Recognition of ribosomal protein eS17 by a designed nanobody

The starting design is a nanobody whose three binding loops, CDR1 to CDR3, lie against helices and adjoining loops of the small ribosomal subunit protein eS17 from Sulfolobaceae. All structures and outcomes here are computed predictions, and no binding has been measured. Residues are numbered sequentially along each chain, not by an antibody scheme.

Target sequence: MGNIYTRDIKRIGQQIYELYKDQITTDYEKNKELVKQVVDVYSKKVRNRIAGYITRKAKQASRPVEVTEQQEELEE

Starting design: QLQLVESGGGLVQAGGSMRLSCAASGTGGIIVWGWHRQAPGKQRELVAKILRGRTKYDDSVKGRFTISRDNTKNTVYLQMNSLKVEDTAVYYCAADVLQPGGGTYWGQGTQVTVSS

Predicted complex (target, then binder):
Amino acid sequence: MGNIYTRDIKRIGQQIYELYKDQITTDYEKNKELVKQVVDVYSKKVRNRIAGYITRKAKQASRPVEVTEQQEELEE
Amino acid sequence: QLQLVESGGGLVQAGGSMRLSCAASGTGGIIVWGWHRQAPGKQRELVAKILRGRTKYDDSVKGRFTISRDNTKNTVYLQMNSLKVEDTAVYYCAADVLQPGGGTYWGQGTQVTVSS
């Protein structure tokens, strides 16, 4: 459950981040609305997790000195 | 579970066109569709992907290939124009969903052969 969803959240989140990069912000609530429009077929909880991942990536991209463990979870 | 069925491959002369189709059955909720290809002796590589109306293409196919989808048929297409011998490969449909134990589903592949 958590491990499976975490890897899937990261995979889907990365796809949205790359393809919708021009609409992604550092504001979680705005990213949550974007994710709802893009992946409306999943539960609210799953969508919120995707938005969280996307927001963390956007903050890392705007703050190059920030180093976090969200950078990479081991999947292989 | 999700099953992907590719169609449309075959033999075509260089400069020609071909359209690949991939239909999904089983579950809804596909987030990203993709086409990948594997040429002899090479690794499988992304050709194109689509998420709703956003697309990304490998540089080698930009301007020649177009990915599109039909949500009413749960189907993705790859229109291939101005084909080159180097486009010869097995083409695989891919679909990303959120499921326990899953992530990316693949079709069995369809051979595209471009002759000069």

In CDR2, binder Leu51 nestles among target Gln15, Ile16, Leu19 and Val38, while binder Lys49 and Arg54 form salt bridges with target Glu18 and Asp22, respectively. In CDR1, Ile31 meets target Val39 and Tyr42, and Val32 rests against target Gln15. From CDR3, Asp96 hydrogen-bonds to that same glutamine, and Leu98 lies against target Asp8, Ile12 and Tyr42. This design is the first running best.

Variant 1. L98F enlarges the leucine that contacts target Asp8, Ile12 and Tyr42. The variant is predicted to bind about as strongly as the running best, and is not kept. The ring lies against target Ile12, Gln15 and Val39, and the backbone hydrogen bond to target Tyr42 survives, so one set of contacts apparently replaces another of similar worth.

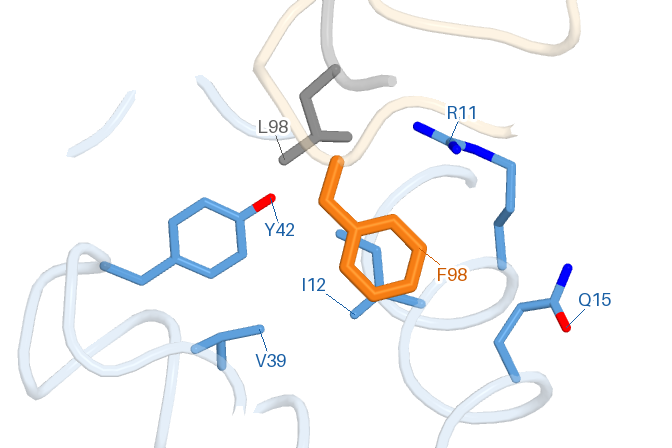
L98F, with the old binder laid onto the new pose, showing the old side chain in gray, the new in orange and target Arg11, Ile12, Gln15, Val39 and Tyr42 in blue. Throughout, dashed lines are the polar contacts of just the one model drawn; the text goes by what most predictions agree on, which may be fewer bonds.

Variant 2. L51S, R54Y and K56Y replace the leucine beside target Ile16 and Val38, the arginine paired with target Asp22, and a lysine grazing target Glu18 and Leu19. Together they give a predicted affinity that is severely compromised. The binder cannot be placed reliably, perhaps because a hydrophobic anchor and a salt bridge are removed at once.

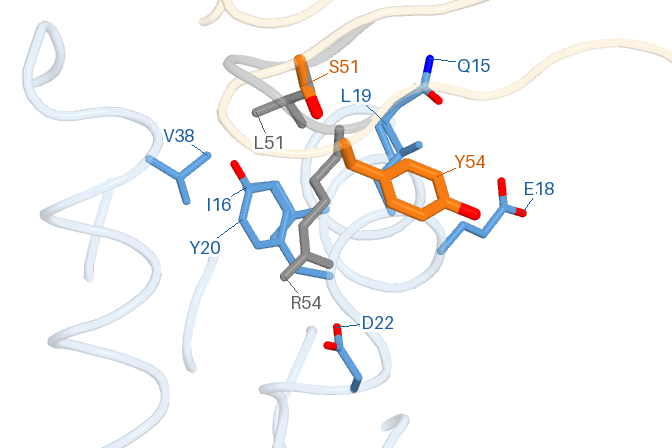
R54Y and L51S near target Ile16, Leu19, Asp22 and Val38, with the variant laid onto the earlier design's pose.

Variant 3. R52H changes an arginine that touches target Val38 and hydrogen-bonds to the backbone of target Gln37, and P100R a proline resting on target Ile4. Following these changes, the modelled complex is more stable, and the variant becomes the running best. His52 lies against target Tyr20 and Val38, and the backbone of binder Gly53 gains a hydrogen bond to Tyr20. Since Arg100 finds no lasting partner, the histidine is the likelier contributor, though neither change is tested alone.

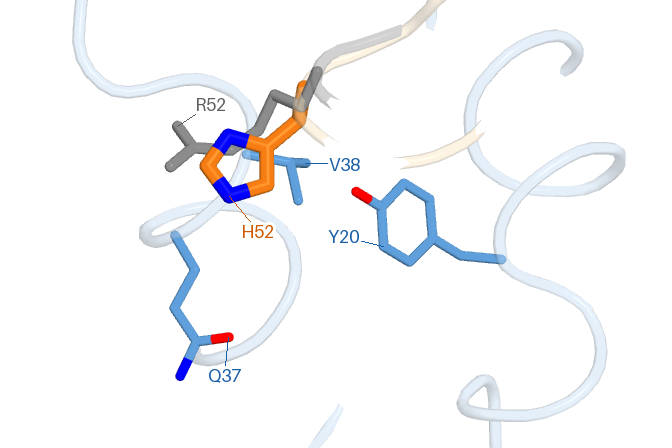
R52H with target Tyr20, Gln37 and Val38.

Variant 4. I31V shortens an isoleucine that now contacts target Ile12, Val39 and Tyr42. The variant is predicted to bind more strongly than the running best, and takes its place. Val31 retains only the Ile12 contact, so the contacts do not explain the gain.

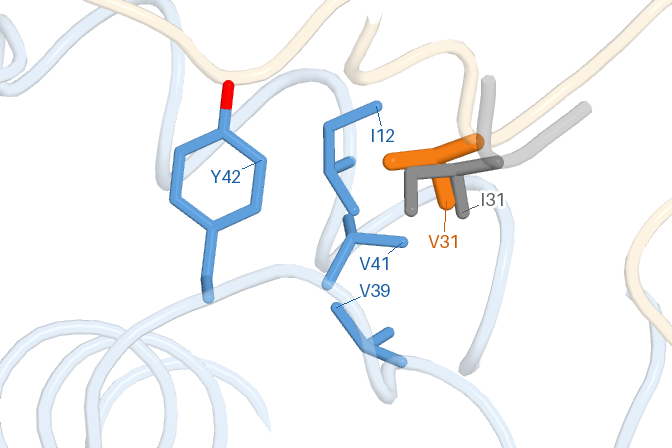
I31V with target Ile12, Val39, Val41 and Tyr42.

Variant 5. V32Y enlarges the valine against target Gln15, and G53I adds a branched side chain where the backbone bonds to target Tyr20. Introduced into the binder, they sharply reduce the computed affinity. Both positions keep their partners, but binder Asp96 loses its hydrogen bond to Gln15, and binder Leu51 its contact with target Leu19. The added bulk may unsettle neighbouring interactions.

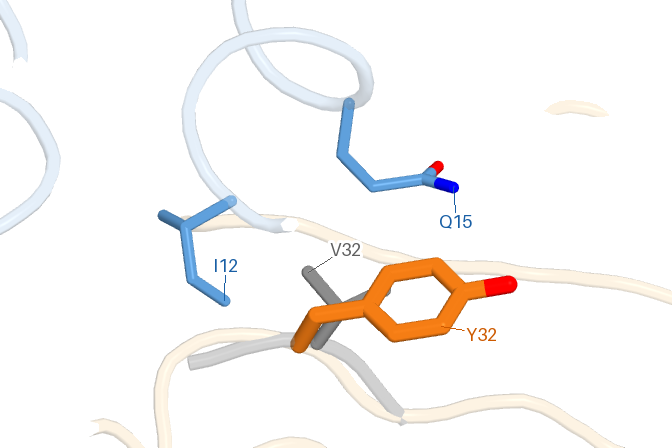
V32Y with target Ile12 and Gln15.

Variant 6. K49I and D96M replace residues that hydrogen-bond to target Gln15 and pair with target Glu18 and Arg11, respectively, while L98W enlarges the leucine beside target Ile12 and Tyr42. The resulting complex is predicted to be far less stable. No dependable arrangement emerges, plausibly because nonpolar side chains cannot sustain the polar network around Gln15.

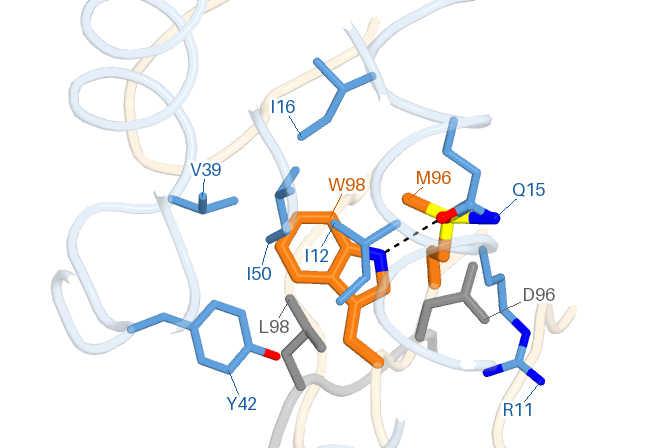
L98W and D96M with target Arg11, Ile12, Gln15 and Tyr42.

Variant 7. H52V, R54F and D96F put hydrophobic residues in place of the histidine on target Val38 and the charged partners of target Asp22 and Arg11. This variant is expected to bind much less strongly than the running best. Its position on the target is uncertain, and the removal of charge pairing in both CDR2 and CDR3 is a likely cause.

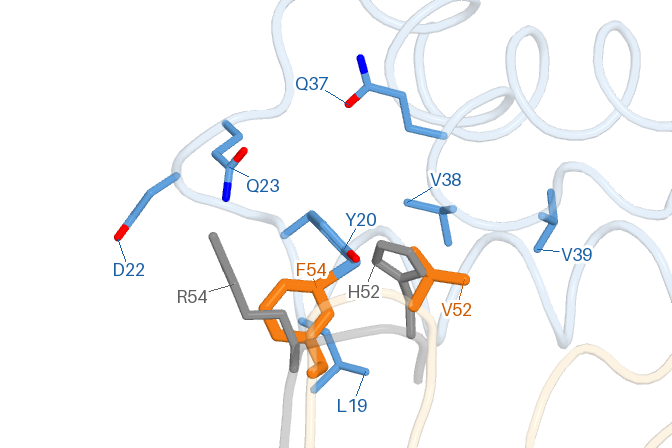
H52V and R54F with target Leu19, Tyr20, Asp22 and Val38.

Variant 8. V31I restores isoleucine beside target Ile12, while G53I and G103Q replace glycines whose backbones bond to target Tyr20 and Arg11. The predicted affinity is greatly compromised. Ile31 regains target Val39 and Tyr42, and Ile53 keeps the backbone bond, but Gln103 only brushes Arg11. Glycine allows backbone shapes that larger residues resist, so either glycine replacement could introduce strain.

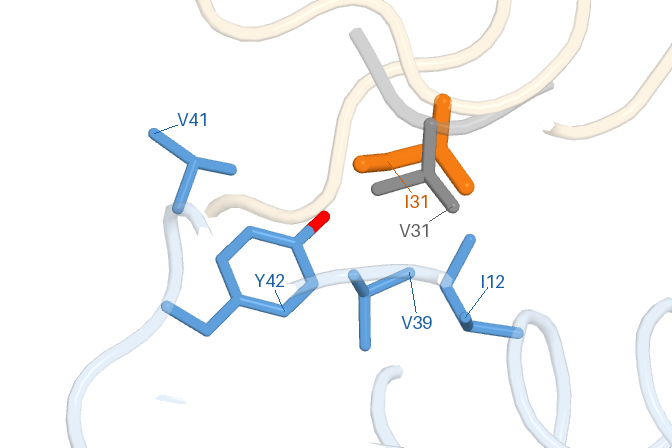
V31I with target Ile12, Val39, Val41 and Tyr42.

Variant 9. V32N puts a polar amide in place of the valine against target Gln15. Following this single change, the modelled complex is much less stable, and has no well-defined geometry. Asparagine is close to valine in size, which suggests that the site depends on valine's nonpolar surface or branched shape.

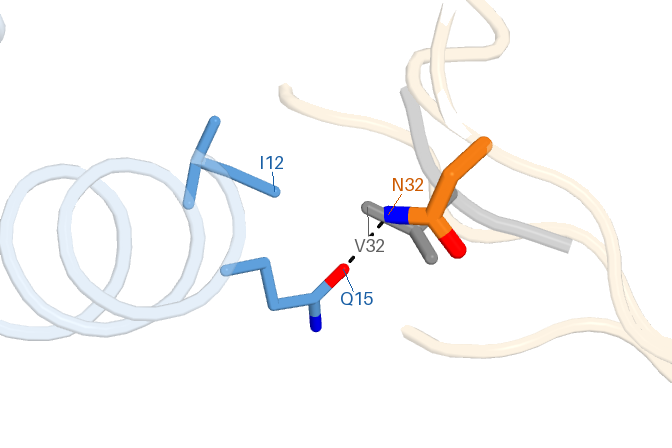
V32N with target Ile12 and Gln15.

Variant 10. K56S, L98Y and G103L alter the lysine now paired with target Glu18, the leucine on target Ile12 and Tyr42, and the glycine bonded to target Arg11. Predicted binding is far weaker than that of the running best. Tyr98 reaches target Ile9 and Val46 but leaves Ile12, Ser56 cannot form the salt bridge, and binder Val97 and Leu103 both lack the earlier backbone bonds to Arg11. These losses probably outweigh the new packing.

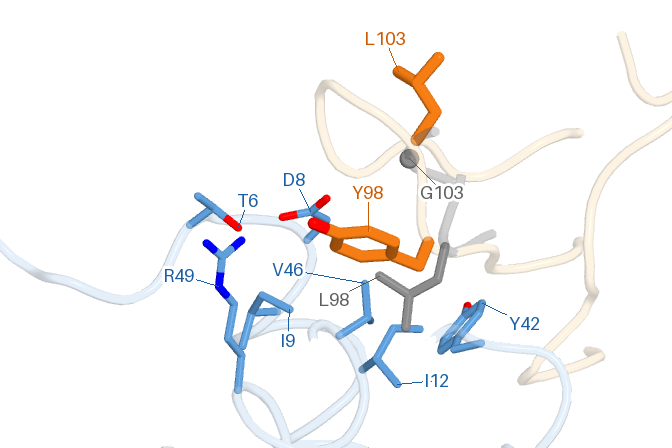
L98Y and G103L with target Asp8, Ile9, Ile12, Tyr42 and Val46.

Variant 11. K49L and R54W exchange the partners of target Glu18 and Asp22 for hydrophobic residues. In the binder, they give a much poorer computed affinity. No trustworthy placement is found, consistent with this acidic stretch of helix preferring positive charges opposite it.

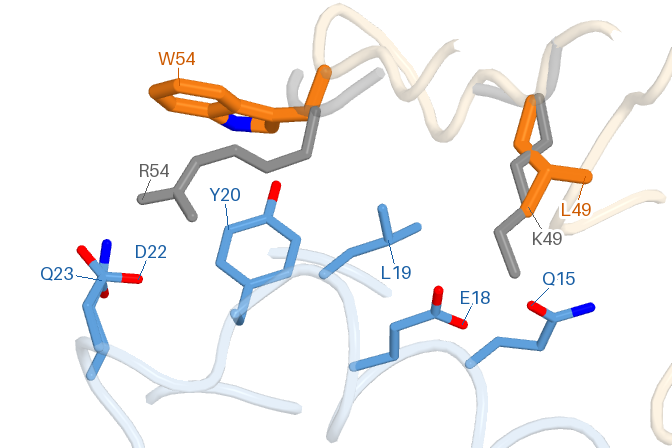
R54W and K49L near target Gln15, Glu18, Leu19 and Asp22, with the variant laid onto the earlier design's pose.

Variant 12. V97I changes the valine whose backbone bonds to target Arg11, and L98Q the leucine against target Asp8, Ile12 and Tyr42. The complex is then predicted to be less stable. Ile97 merely skims Tyr42, Gln98 contacts only that tyrosine, and the backbone bonds of both positions are gone. An amide is probably a poor substitute for leucine beside the nonpolar Ile12.

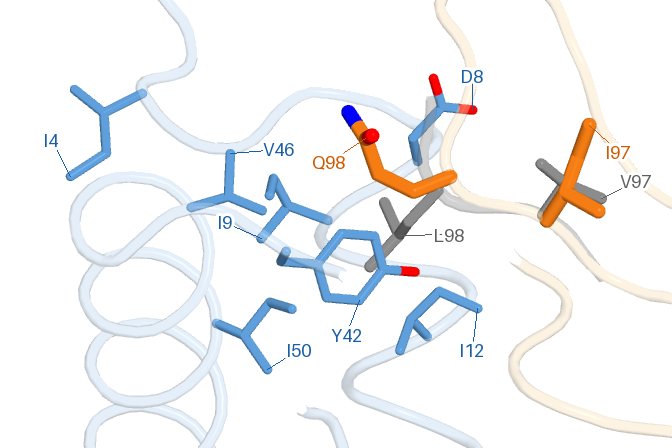
L98Q and V97I with target Asp8, Ile9, Ile12 and Tyr42.

Variant 13. V31I, G53S and Q99T change the valine on target Ile12, the glycine bonded to target Tyr20, and a glutamine in glancing contact with target Ile4. The variant is predicted to bind more strongly, and becomes the running best. Ser53 adds a side-chain hydrogen bond to Tyr20, as does the backbone of binder Leu51. Ile31 regains target Val39 and Tyr42, Thr99 also meets Tyr42, and binder Leu98 extends to target Ile4 and Ile9. Fuller engagement of both tyrosines may explain the gain, though no single change can be credited.

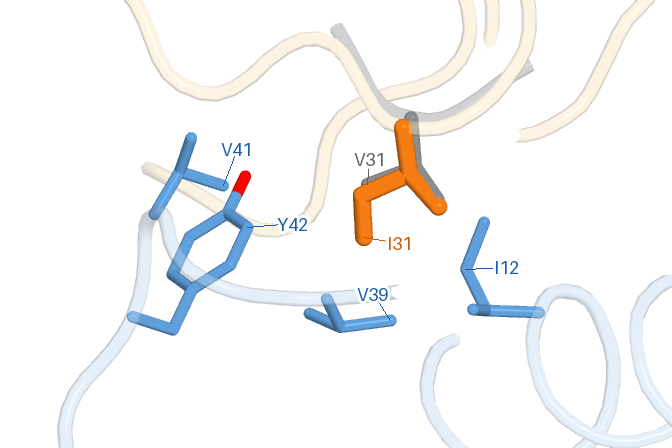
V31I with target Ile12, Val39, Val41 and Tyr42.

Variant 14. H52R and S53D replace the histidine against target Tyr20 and Val38 and the serine bonded to Tyr20. Together they lower the predicted affinity. Arg52 makes only faint contacts, and although Asp53 hydrogen-bonds to Tyr20, the backbone bonds from binder positions 51 and 53 disappear. The loop seems to fit the tyrosine less closely.

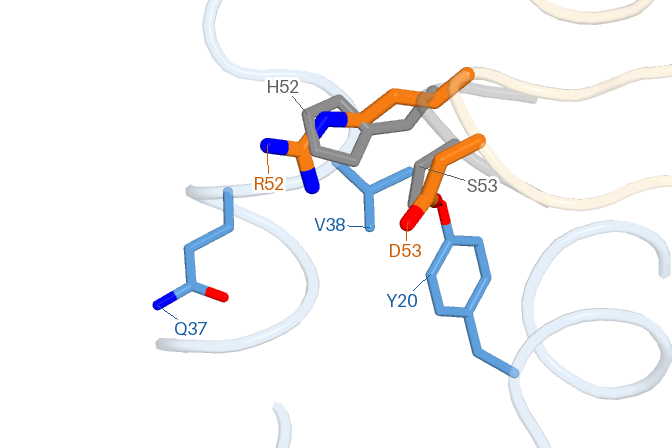
H52R and S53D with target Tyr20, Gln37 and Val38.

Variant 15. R54N shortens the arginine that runs along target Leu19 and Tyr20 to Asp22, and T55S trims a threonine that scarcely reaches Leu19. Following these changes, the computed complex is less stable. Asn54 still bonds to the Leu19 backbone, but the salt bridge is lost, as is the side-chain bond from binder Ser53 to Tyr20. New contacts with Tyr20 apparently do not compensate.

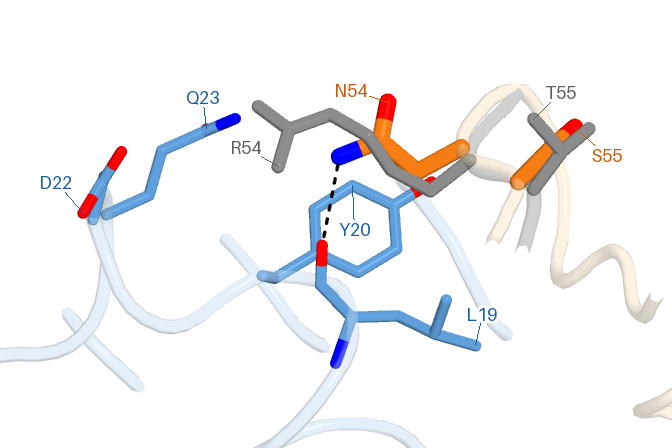
R54N and T55S with target Leu19, Tyr20, Asp22 and Gln23.

Variant 16. R54M replaces the same partner of target Asp22, and G101R a glycine lying loosely by target Asn3, Tyr5, Arg7 and Asp8. The variant is expected to bind far less strongly than the running best. Met54 still lies along target Leu19 and Tyr20 but offers Asp22 no charge, and Arg101 sits close to the likewise positive Arg7. Lost attraction and added repulsion may both contribute.

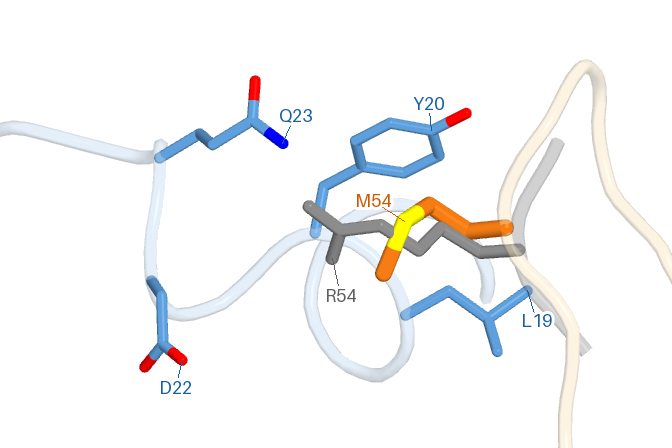
R54M with target Leu19, Tyr20, Asp22 and Gln23.

Variant 17. L51P, L98D and G101E change the leucine on target Ile16, Leu19 and Val38, the leucine on target Ile4, Ile9 and Ile12, and the glycine near target Asp8. The modelled affinity falls steeply, and the binder has no clear seat on the target. Proline cannot donate a backbone hydrogen bond and aspartate is costly to bury, so both hydrophobic anchors are probably disrupted.

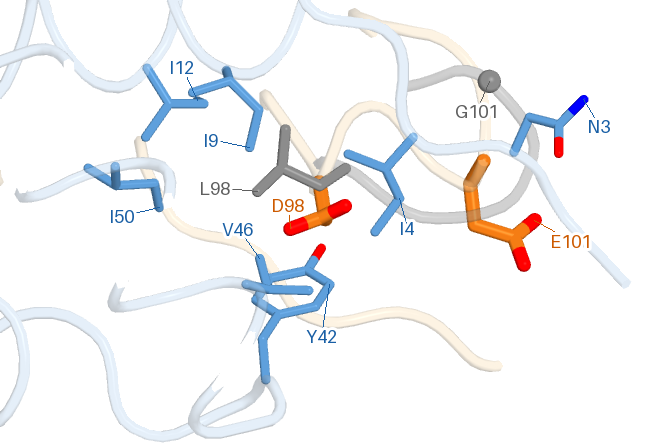
L98D and G101E near target Ile4, Ile9, Ile12 and Tyr42, with the variant laid onto the earlier design's pose.

Variant 18. H52K and S53D replace the histidine touching target Tyr20 and Val38 and the serine hydrogen-bonded to Tyr20. With these changes, the predicted complex is less stable. Lys52 bonds to the backbone of target Gln37 instead, and Asp53 keeps a side-chain bond to Tyr20 but loses the backbone one. A looser hold on the tyrosine is again the likely reason.

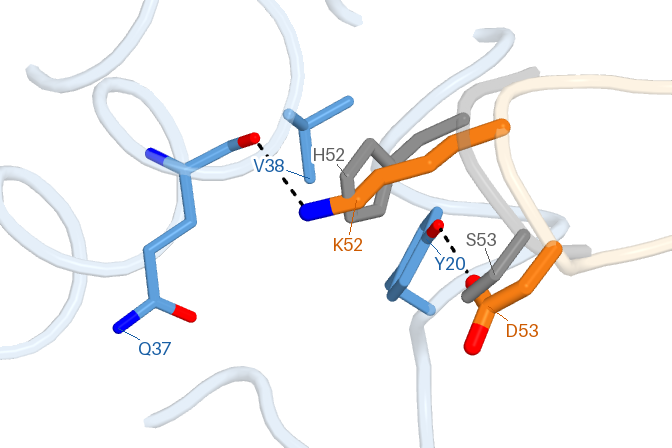
H52K and S53D with target Tyr20, Gln37 and Val38.

The best design overall is variant 13, which carries R52H, G53S, Q99T and P100R, with position 31 back at isoleucine. It is predicted to bind far better than the starting design, and its interface is modelled with moderate confidence.

Final design: QLQLVESGGGLVQAGGSMRLSCAASGTGGIIVWGWHRQAPGKQRELVAKILHSRTKYDDSVKGRFTISRDNTKNTVYLQMNSLKVEDTAVYYCAADVLTRGGGTYWGQGTQVTVSS

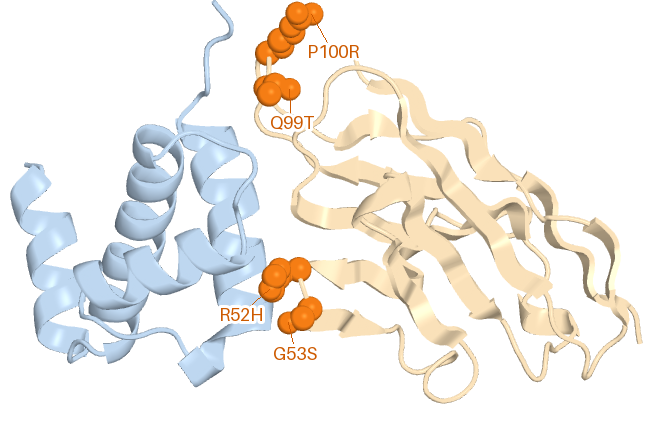
The whole final complex, with the target in pale blue, the binder in pale orange and the side chains that differ from the start as orange spheres.

Against this target, the predictions favor hydrophobic anchors bordered by complementary charges. Binder Leu51 covers target Ile16, Leu19 and Val38, while binder Leu98 covers target Ile4, Ile9, Ile12 and Tyr42, with phenylalanine tolerated at 98. Around them, binder Lys49 and Lys56 pair with target Glu18, Arg54 with target Asp22, and Asp96 with target Arg11. Target Gln15 takes hydrogen bonds from binder Lys49 and Asp96 and appears to need a compact nonpolar neighbour, valine, at binder position 32. Target Tyr20 is best served by histidine at binder position 52 and a small hydrogen-bonding serine at 53. Binder Ile31 and Thr99 meet target Tyr42, although valine does better at 31 in the one isolated comparison.

The predictions disfavor asparagine at binder position 32. On the less direct evidence of combined changes, they also disfavor removing the salt bridges, making either anchor polar, exchanging His52 for a long basic residue, placing isoleucine or aspartate at 53, and adding bulk at 32 or at the CDR3 glycines 101 and 103.